# A nanobody against a Sphingomonas DUF2188 protein

Our target was a DUF2188 domain-containing protein from Sphingomonas, possibly a single domain of it. The site took in the edge of a strand, one side of a helix and the loop after that helix.

The target sequence: MSAYRVYCLDGAGKVWAAEWIDAESDSAAIEAAGQFKKAVRCEVWQGQRLVGRVDISPNGAKDE

The starting nanobody: QVQLVESGGGLVQAGGSLRLSCAASGRINDDYIIAWFRRAPGKEREFVAAIRLRYGVTYYTDSVKGRFTISRDHAKNTVSLQMNSLRPEDTAVYYCAASLEVSPDDEDWDSWGQGTRVTVSA

Predicted starting complex, target first:
Amino acid sequence: MSAYRVYCLDGAGKVWAAEWIDAESDSAAIEAAGQFKKAVRCEVWQGQRLVGRVDISPNGAKDE
Amino acid sequence: QVQLVESGGGLVQAGGSLRLSCAASGRINDDYIIAWFRRAPGKEREFVAAIRLRYGVTYYTDSVKGRFTISRDHAKNTVSLQMNSLRPEDTAVYYCAASLEVSPDDEDWDSWGQGTRVTVSA
Repeated sequence: MSAYRVYCLDGAGKVWAAEWIDAESDSAAIEAAGQFKKAVRCEVWQGQRLVGRVDISPNGAKDE
Repeated sequence: QVQLVESGGGLVQAGGSLRLSCAASGRINDDYIIAWFRRAPGKEREFVAAIRLRYGVTYYTDSVKGRFTISRDHAKNTVSLQMNSLRPEDTAVYYCAASLEVSPDDEDWDSWGQGTRVTVSA
């Protein structure tokens, strides 16, 4: 398990949630960040390294 | 729906440890996230920690990270919160909650337990 920092933004680009995630890998941390309700986008960090960004769609599936 | 029952609360001195348990039953499966919230006297209910049952990925608020550990006993369908290095500020009624998504907002959670009281004396 490694510690990741997640910042989730609302539609105005404001940080709506900031939490710690413990996950086995970068990909597990990204998946966990995708579980936040009401967020539009989350950023996942490990220290100063940006691990990835997750687009969260509150209303549906990703575009084709 | 999911039924949740908390246990393990009590009185403990600062620096001590307690282990809370949340027993889940009903229509629960591994797609659920189980969380702990707490309500201190005169305050709003606040997010503490969560665990996704399928993969065991865990989430923590800043004030408990490194001191509290959330875990699952898959065989008993229970979720535990191990609370170490307790401080008087941790005094609260602790609630477990269930949802398909995680949120720091208590209004986003579908099912709630009755609460268990934790008191940390100086």

Every structure and outcome here came from computation, and no affinity was measured. Numbering runs sequentially along each chain, not by an antibody scheme.

In the starting model, the nanobody's CDR2 and neighbouring framework lay along the target strand at Trp20 and Asp22, with CDR2 also reaching the helix at Ala32 and Gln35. CDR3 covered target Trp16 and the loop of Phe36, Lys37 and Lys38. Each round made substitutions in the best binder so far, which we will call the parent.

## The strand edge, loop and helix

Round one changed threonine 58 to tyrosine and aspartate 108 to glycine. Thr58 had shared a backbone hydrogen bond with target Asp22, while Asp108 lay against target Lys37 and formed a salt bridge with Lys38. The predicted outcome was a loss of affinity, and the parent stayed. The variant had no reliable pose, but removing a charge partner and loosening CDR3 were plausible costs.

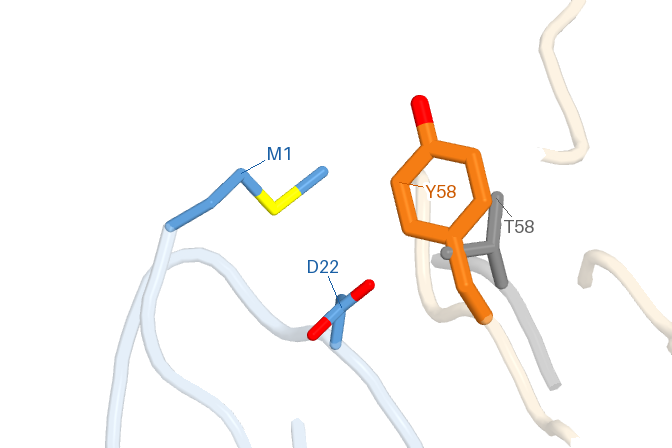
Binder threonine 58 (gray) to tyrosine (orange) is shown with target Met1 and Asp22 (blue). These views use one predicted model apiece and draw its polar contacts as dashes; some don't hold up in repeat predictions, and the text doesn't count them.

Round two changed glutamate 101 to tyrosine and valine 102 to leucine. Glu101 had rested on target Lys37. Val102 touched target Gln35 and Phe36 and made backbone hydrogen bonds with Gln35 and Lys37. Predicted binding seemed weaker than the parent's, so neither was kept. The binder could not be placed with confidence; perhaps the larger side chains disturbed that backbone pairing.

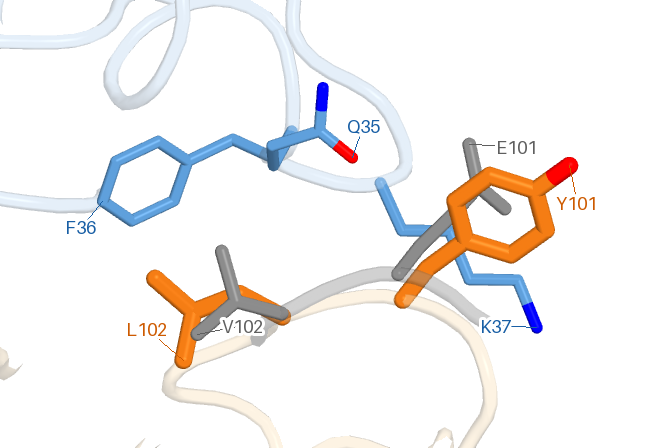
Binder glutamate 101 to tyrosine and valine 102 to leucine appear with target Gln35, Phe36 and Lys37.

Round three changed arginine 52 to threonine and valine 57 to alanine. On the target helix, Arg52 had made a salt bridge with Glu31 and touched Gln35, while Val57 met Ala32. For this pair, computed binding was lower, and the parent stood. No dependable pose emerged, though both shorter side chains may have covered the helix less well.

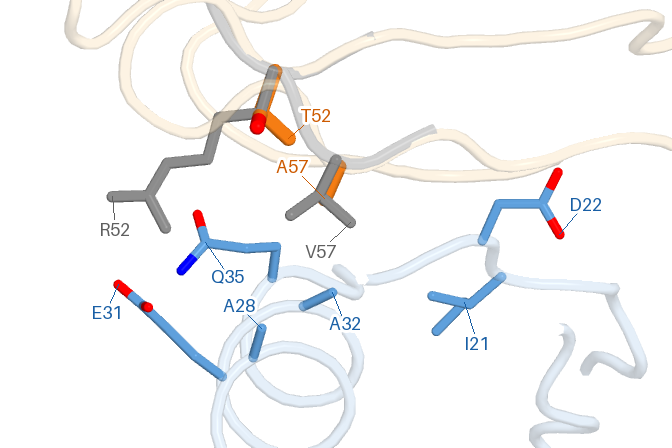
Binder arginine 52 to threonine and valine 57 to alanine are overlaid on the parent's pose near target Glu31, Ala32 and Gln35.

Round four changed threonine 58 to lysine and valine 102 to phenylalanine, at the backbone links to target Asp22 and to target Gln35 and Lys37, respectively. With these introduced, binding was predicted to improve, and the variant became the parent.

Those links survived, and Phe102 lay against target Glu19 and Phe36. Binder Arg52 traded its salt bridge for a hydrogen bond to target Gln35, and binder Tyr59 lost its contacts with target Ala32. Aromatic packing may have helped, or a positive charge near the acidic strand, but the round could not separate them.

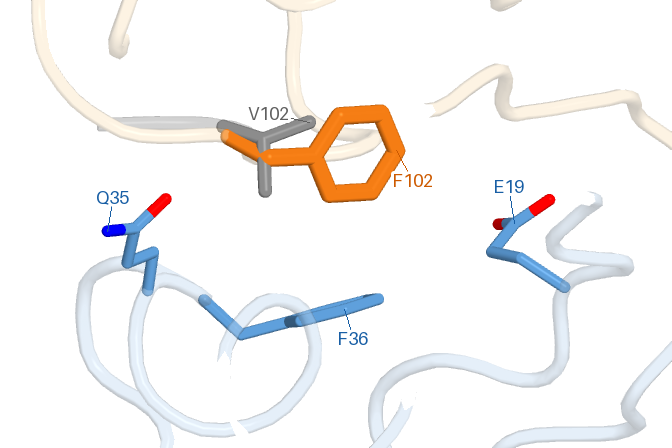
Binder valine 102 to phenylalanine appears with target Glu19, Gln35 and Phe36.

Round five changed valine 57 to threonine and serine 103 to threonine. Val57 had only grazed target Ile21, Asp22 and Ala32, and Ser103 rested on target Trp16. As a result, modelled affinity decreased, and both were dropped. Without a trustworthy pose, we could only suspect a hydroxyl in a nonpolar spot or crowding at the tryptophan.

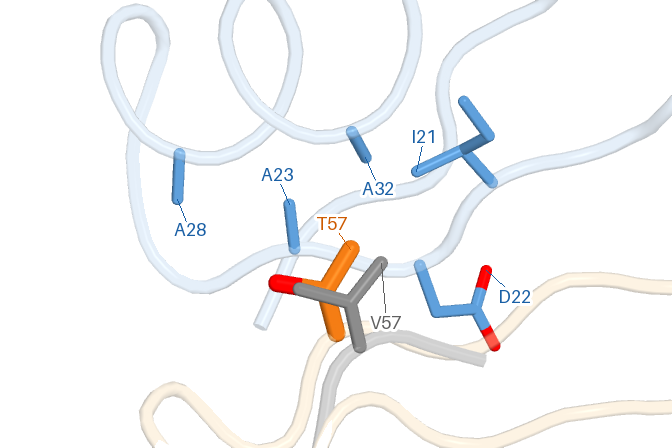
Binder valine 57 to threonine appears with target Ile21, Asp22 and Ala32.

## Around target Trp16 and Phe36

Round six changed serine 99 to glycine and aspartate 105 to arginine. Ser99 had no lasting target contact, and Asp105 formed a salt bridge with target Lys38. Relative to the parent, predicted affinity increased, and both were carried forward.

Arg105 now lay on target Trp16, and binder Asp108 gained a backbone hydrogen bond to target Lys37. Arginine's flat, positive end suits an aromatic ring, which may have outweighed the lost salt bridge. Glycine might also have let the loop settle differently.

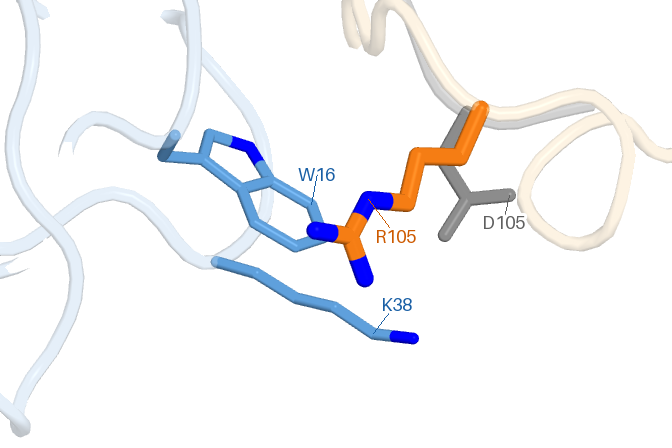
Binder aspartate 105 to arginine appears with target Trp16 and Lys38.

Round seven changed tyrosine 59 to phenylalanine and arginine 105 to proline. Tyr59 had sat against target Ile21 and Phe36, and Arg105 against Trp16. The prediction was a large loss of affinity, so the parent remained. The pose was uncertain. Proline could have both bent CDR3 and given up the tryptophan contact, though the missing tyrosine hydroxyl might also have mattered.

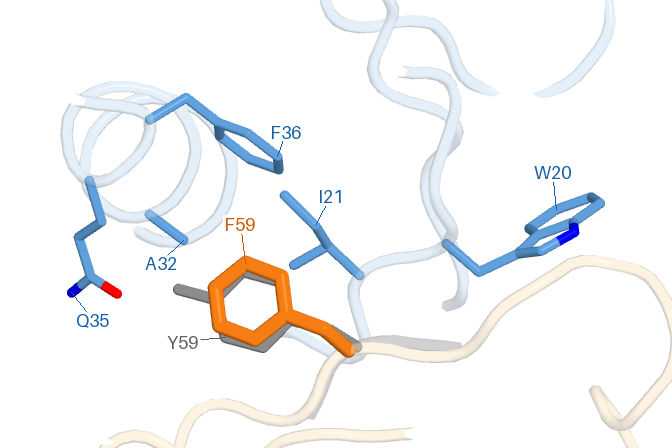
Binder tyrosine 59 to phenylalanine appears with target Ile21, Ala32 and Phe36.

Round eight changed lysine 58 to threonine and phenylalanine 102 to valine. Lys58 had paired with the backbone of target Asp22, and the Phe102 ring touched target Glu19 and Phe36. Computed binding seemed far weaker than the parent's, and the pair was discarded. No convincing pose emerged. Since this undid round four, at least one of those earlier substitutions apparently still mattered.

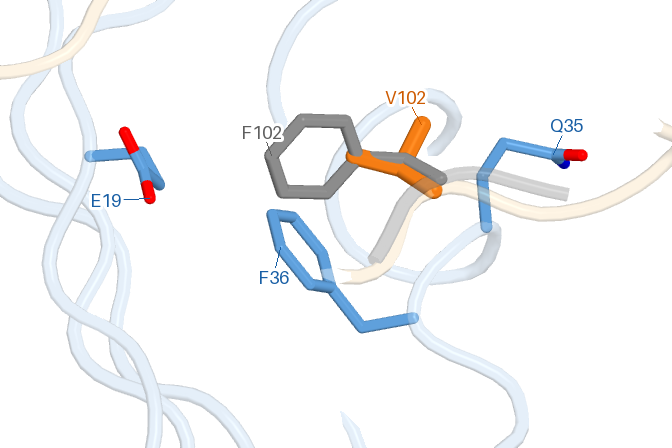
Binder phenylalanine 102 to valine appears with target Glu19, Gln35 and Phe36.

Round nine changed glutamate 101 to aspartate and proline 104 to leucine. The old residues had touched target Lys37 and Ala17, respectively. For this variant, predicted binding was much lower, and we stayed with the parent. Its contacts could not be read reliably, but proline restricts the backbone, and losing it may have cost CDR3 its shape.

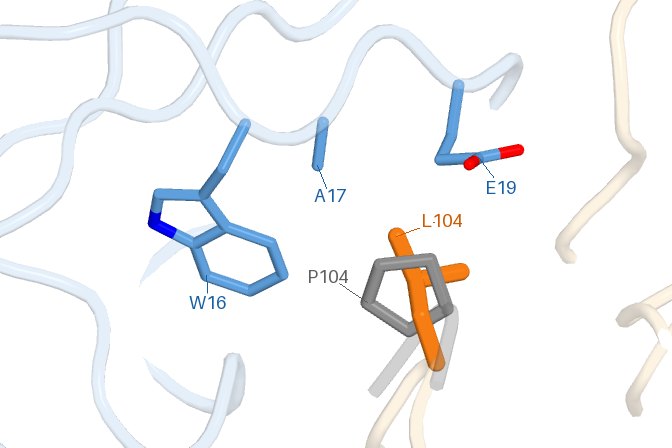
Binder proline 104 to leucine appears with target Trp16, Ala17 and Glu19.

Round ten changed glutamate 101 to threonine and serine 103 to lysine. Glu101 had leaned on target Lys37, while Ser103 just brushed Trp16 and Lys37. With these in place, binding was expected to weaken sharply, and neither was retained. The pose was unresolved, but removing an acid and adding a base beside two target lysines suggested charge repulsion.

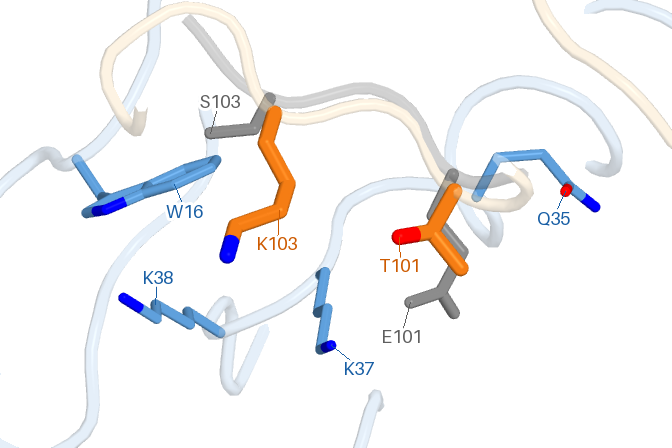
Binder glutamate 101 to threonine and serine 103 to lysine appear with target Trp16, Lys37 and Lys38.

Round eleven changed valine 57 to tyrosine and phenylalanine 102 to glutamate. Val57 had skimmed target Ile21, Asp22 and Ala32, and Phe102 contacted Glu19 and Phe36. As a result, computed affinity fell steeply, leaving the parent in place. There was no reliable pose. An acid beside target Glu19 and Phe36 was plausibly a poor match, and the tyrosine may have been too bulky.

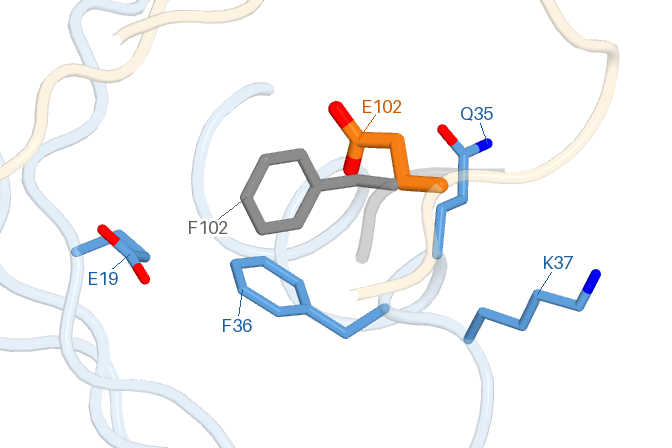
Binder phenylalanine 102 to glutamate is overlaid on the parent's pose near target Glu19 and Phe36.

Round twelve changed phenylalanine 102 to tyrosine and arginine 105 to asparagine. Phe102 had met target Glu19 and Phe36, and Arg105 covered Trp16. Against the parent, modelled affinity decreased greatly, and both were set aside. With no secure pose, a buried hydroxyl and reduced contact with the tryptophan both remained possible explanations.

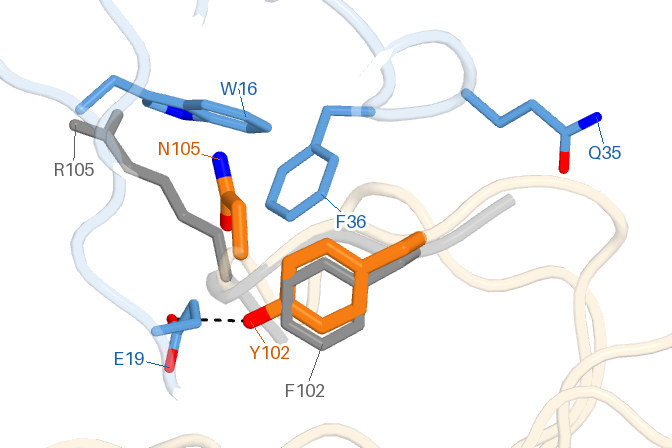
Binder phenylalanine 102 to tyrosine and arginine 105 to asparagine appear with target Trp16, Glu19 and Phe36.

## The helix and the lysine loop

Round thirteen changed arginine 52 to glutamate and arginine 105 to glutamine. Arg52 had hydrogen-bonded to target Gln35, and Arg105 rested on Trp16. The predicted outcome was a heavy loss of affinity, so the parent stayed. The binder's placement was unclear. Glutamate may have been repelled by target Glu31, while glutamine lacked the charge that draws arginine to a ring.

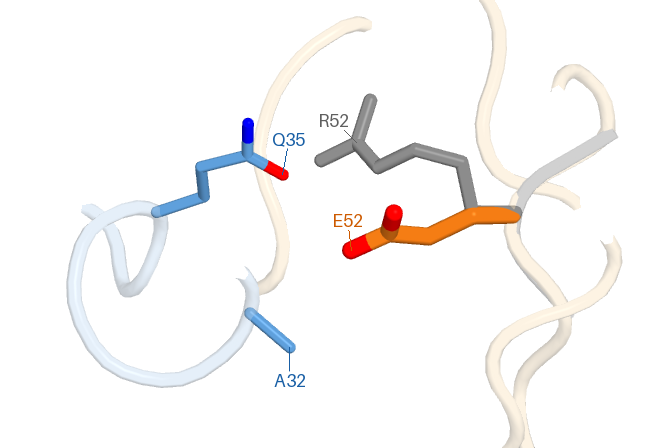
Binder arginine 52 to glutamate is overlaid on the parent's pose near target Ala32 and Gln35.

Round fourteen changed glutamate 101 to aspartate and phenylalanine 102 to valine. Glu101 had touched target Lys37, while Phe102 met Glu19 and Phe36 and paired with the backbone of Gln35 and Lys37. Predicted binding seemed stronger than the parent's, and this variant took its place.

Asp101 still touched target Lys37. Val102 lay against target Gln35 and Phe36, keeping only the backbone bond to Gln35. Binder Arg52 swapped its hydrogen bond for the salt bridge to target Glu31, binder Val57 and Tyr59 re-engaged target Ala32, and binder Asp108 let go of target Lys37.

Notice that each substitution had appeared in a losing pair, in rounds eight and nine. This time binder Lys58 and Pro104 were both present, and the two smaller residues together may have let CDR2 sit closer to the helix.

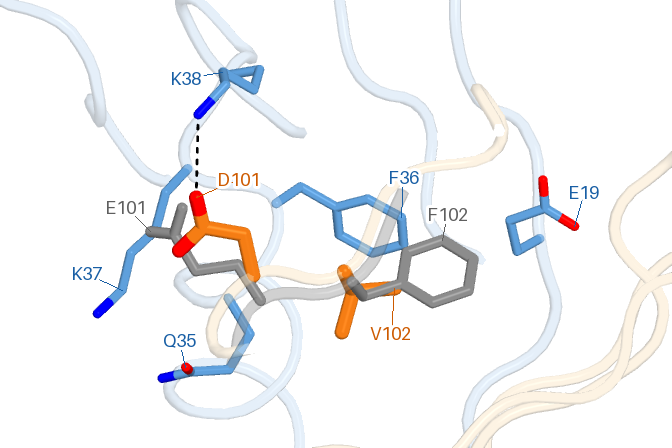
Binder glutamate 101 to aspartate and phenylalanine 102 to valine appear with target Gln35, Phe36, Lys37 and Lys38.

Round fifteen changed tyrosine 59 to leucine and aspartate 101 to phenylalanine. Tyr59 had nestled among target Ile21, Ala32 and Phe36, hydrogen-bonding to the Ala32 backbone, and Asp101 touched target Lys37. For this pair, computed binding was far lower, and neither was kept. No firm pose was available, but losing the tyrosine's ring and hydroxyl, or the acid beside the target lysines, could have explained it.

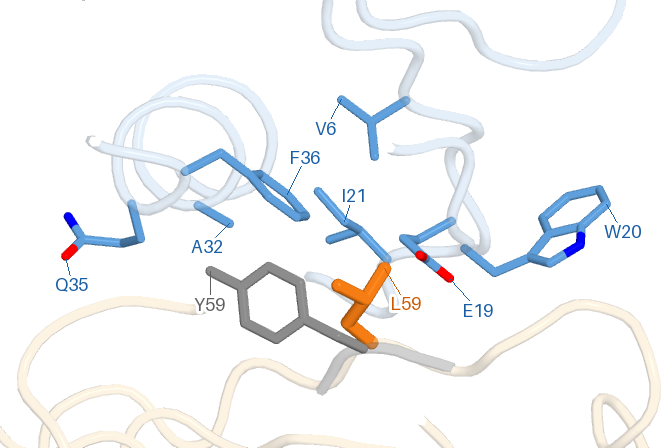
Binder tyrosine 59 to leucine is overlaid on the parent's pose near target Ile21, Ala32 and Phe36.

Round sixteen changed arginine 52 to lysine and tyrosine 55 to glycine. Arg52 had formed a salt bridge with target Glu31 and touched Gln35, while Tyr55 scarcely reached Glu31. With these introduced, binding was predicted to improve, giving a new parent. Lys52 lay against target Gln35 and hydrogen-bonded to it, and Gly55 made no persistent contact. Lysine may have fitted the helix better, or glycine may have eased the CDR2 turn.

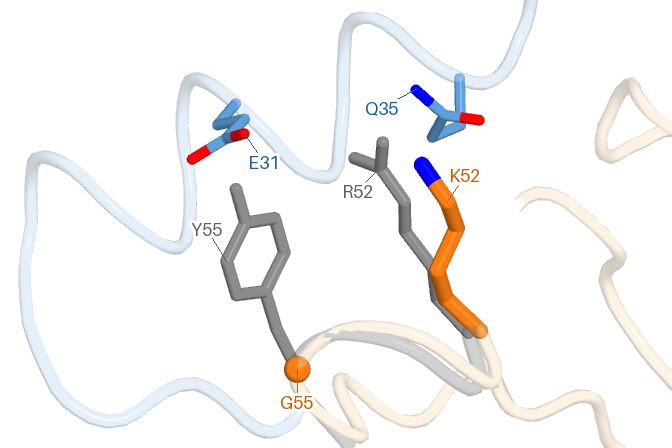
Binder arginine 52 to lysine and tyrosine 55 to glycine appear with target Glu31 and Gln35.

Round seventeen changed glycine 55 to leucine and arginine 105 to aspartate. Gly55 had no regular partner, and Arg105 lay on target Trp16. As a result, predicted affinity dropped sharply, and the parent stood.

Leu55 touched target Glu31, and Asp105 restored the salt bridge to target Lys38, so the new contacts alone did not explain the drop. Read alongside round six, it suggested that covering the tryptophan was worth more than that bridge, although position 105 was never changed alone.

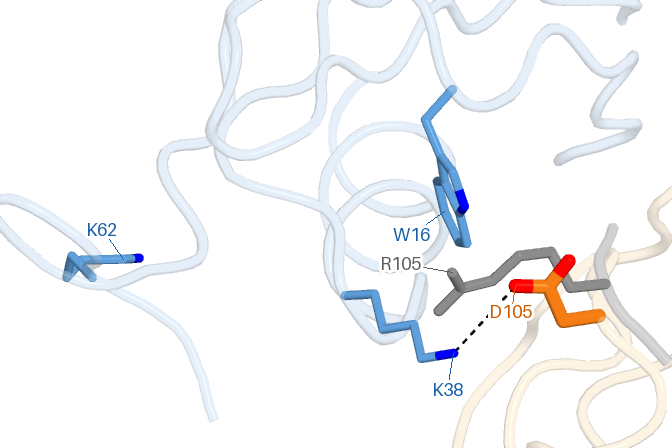
Binder arginine 105 to aspartate appears with target Trp16, Lys38 and Lys62.

## The whole interface

The best design came from round sixteen. It carried Lys52, Gly55, Lys58, Gly99, Asp101 and Arg105, had a confidently modelled interface, and was predicted to bind far better than the start.

Its sequence: QVQLVESGGGLVQAGGSLRLSCAASGRINDDYIIAWFRRAPGKEREFVAAIKLRGGVKYYTDSVKGRFTISRDHAKNTVSLQMNSLRPEDTAVYYCAAGLDVSPRDEDWDSWGQGTRVTVSA

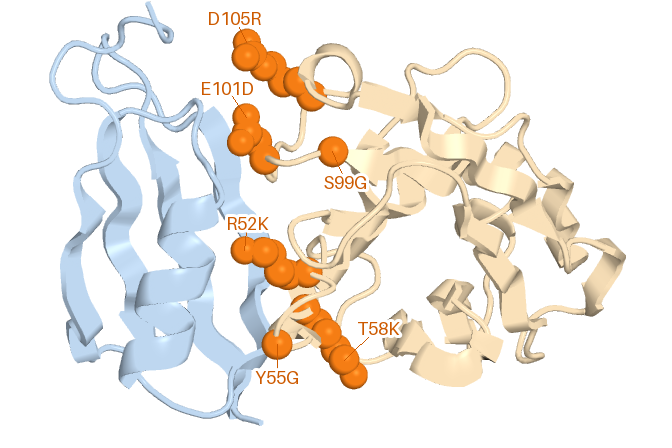
The whole complex shows the target in pale blue and the binder in pale orange, with side chains that differ from the start as orange spheres.

So what did this target want? Along its strand, the predictions favored backbone pairing of binder Lys58 and Tyr60 with target Asp22 and Trp20. Binder Asp62 and Lys65, never varied, added salt bridges to target Arg5 and Asp22. At the helix, they favored binder Tyr59 among target Ile21, Ala32 and Phe36, with valine at binder position 57 and a positive side chain at 52, best as lysine paired with Gly55.

In CDR3, the predictions favored an acid at 101 facing the target lysines, valine or phenylalanine at 102 against target Phe36, depending on the other residues, and Ser103, Pro104 and Arg105 around target Trp16. They disfavored variants that removed the acid at binder position 101 or 108, replaced Tyr59 or Pro104, or put an acid at 52, 102 or 105. Because substitutions came in pairs, each of these single-position preferences remained an inference.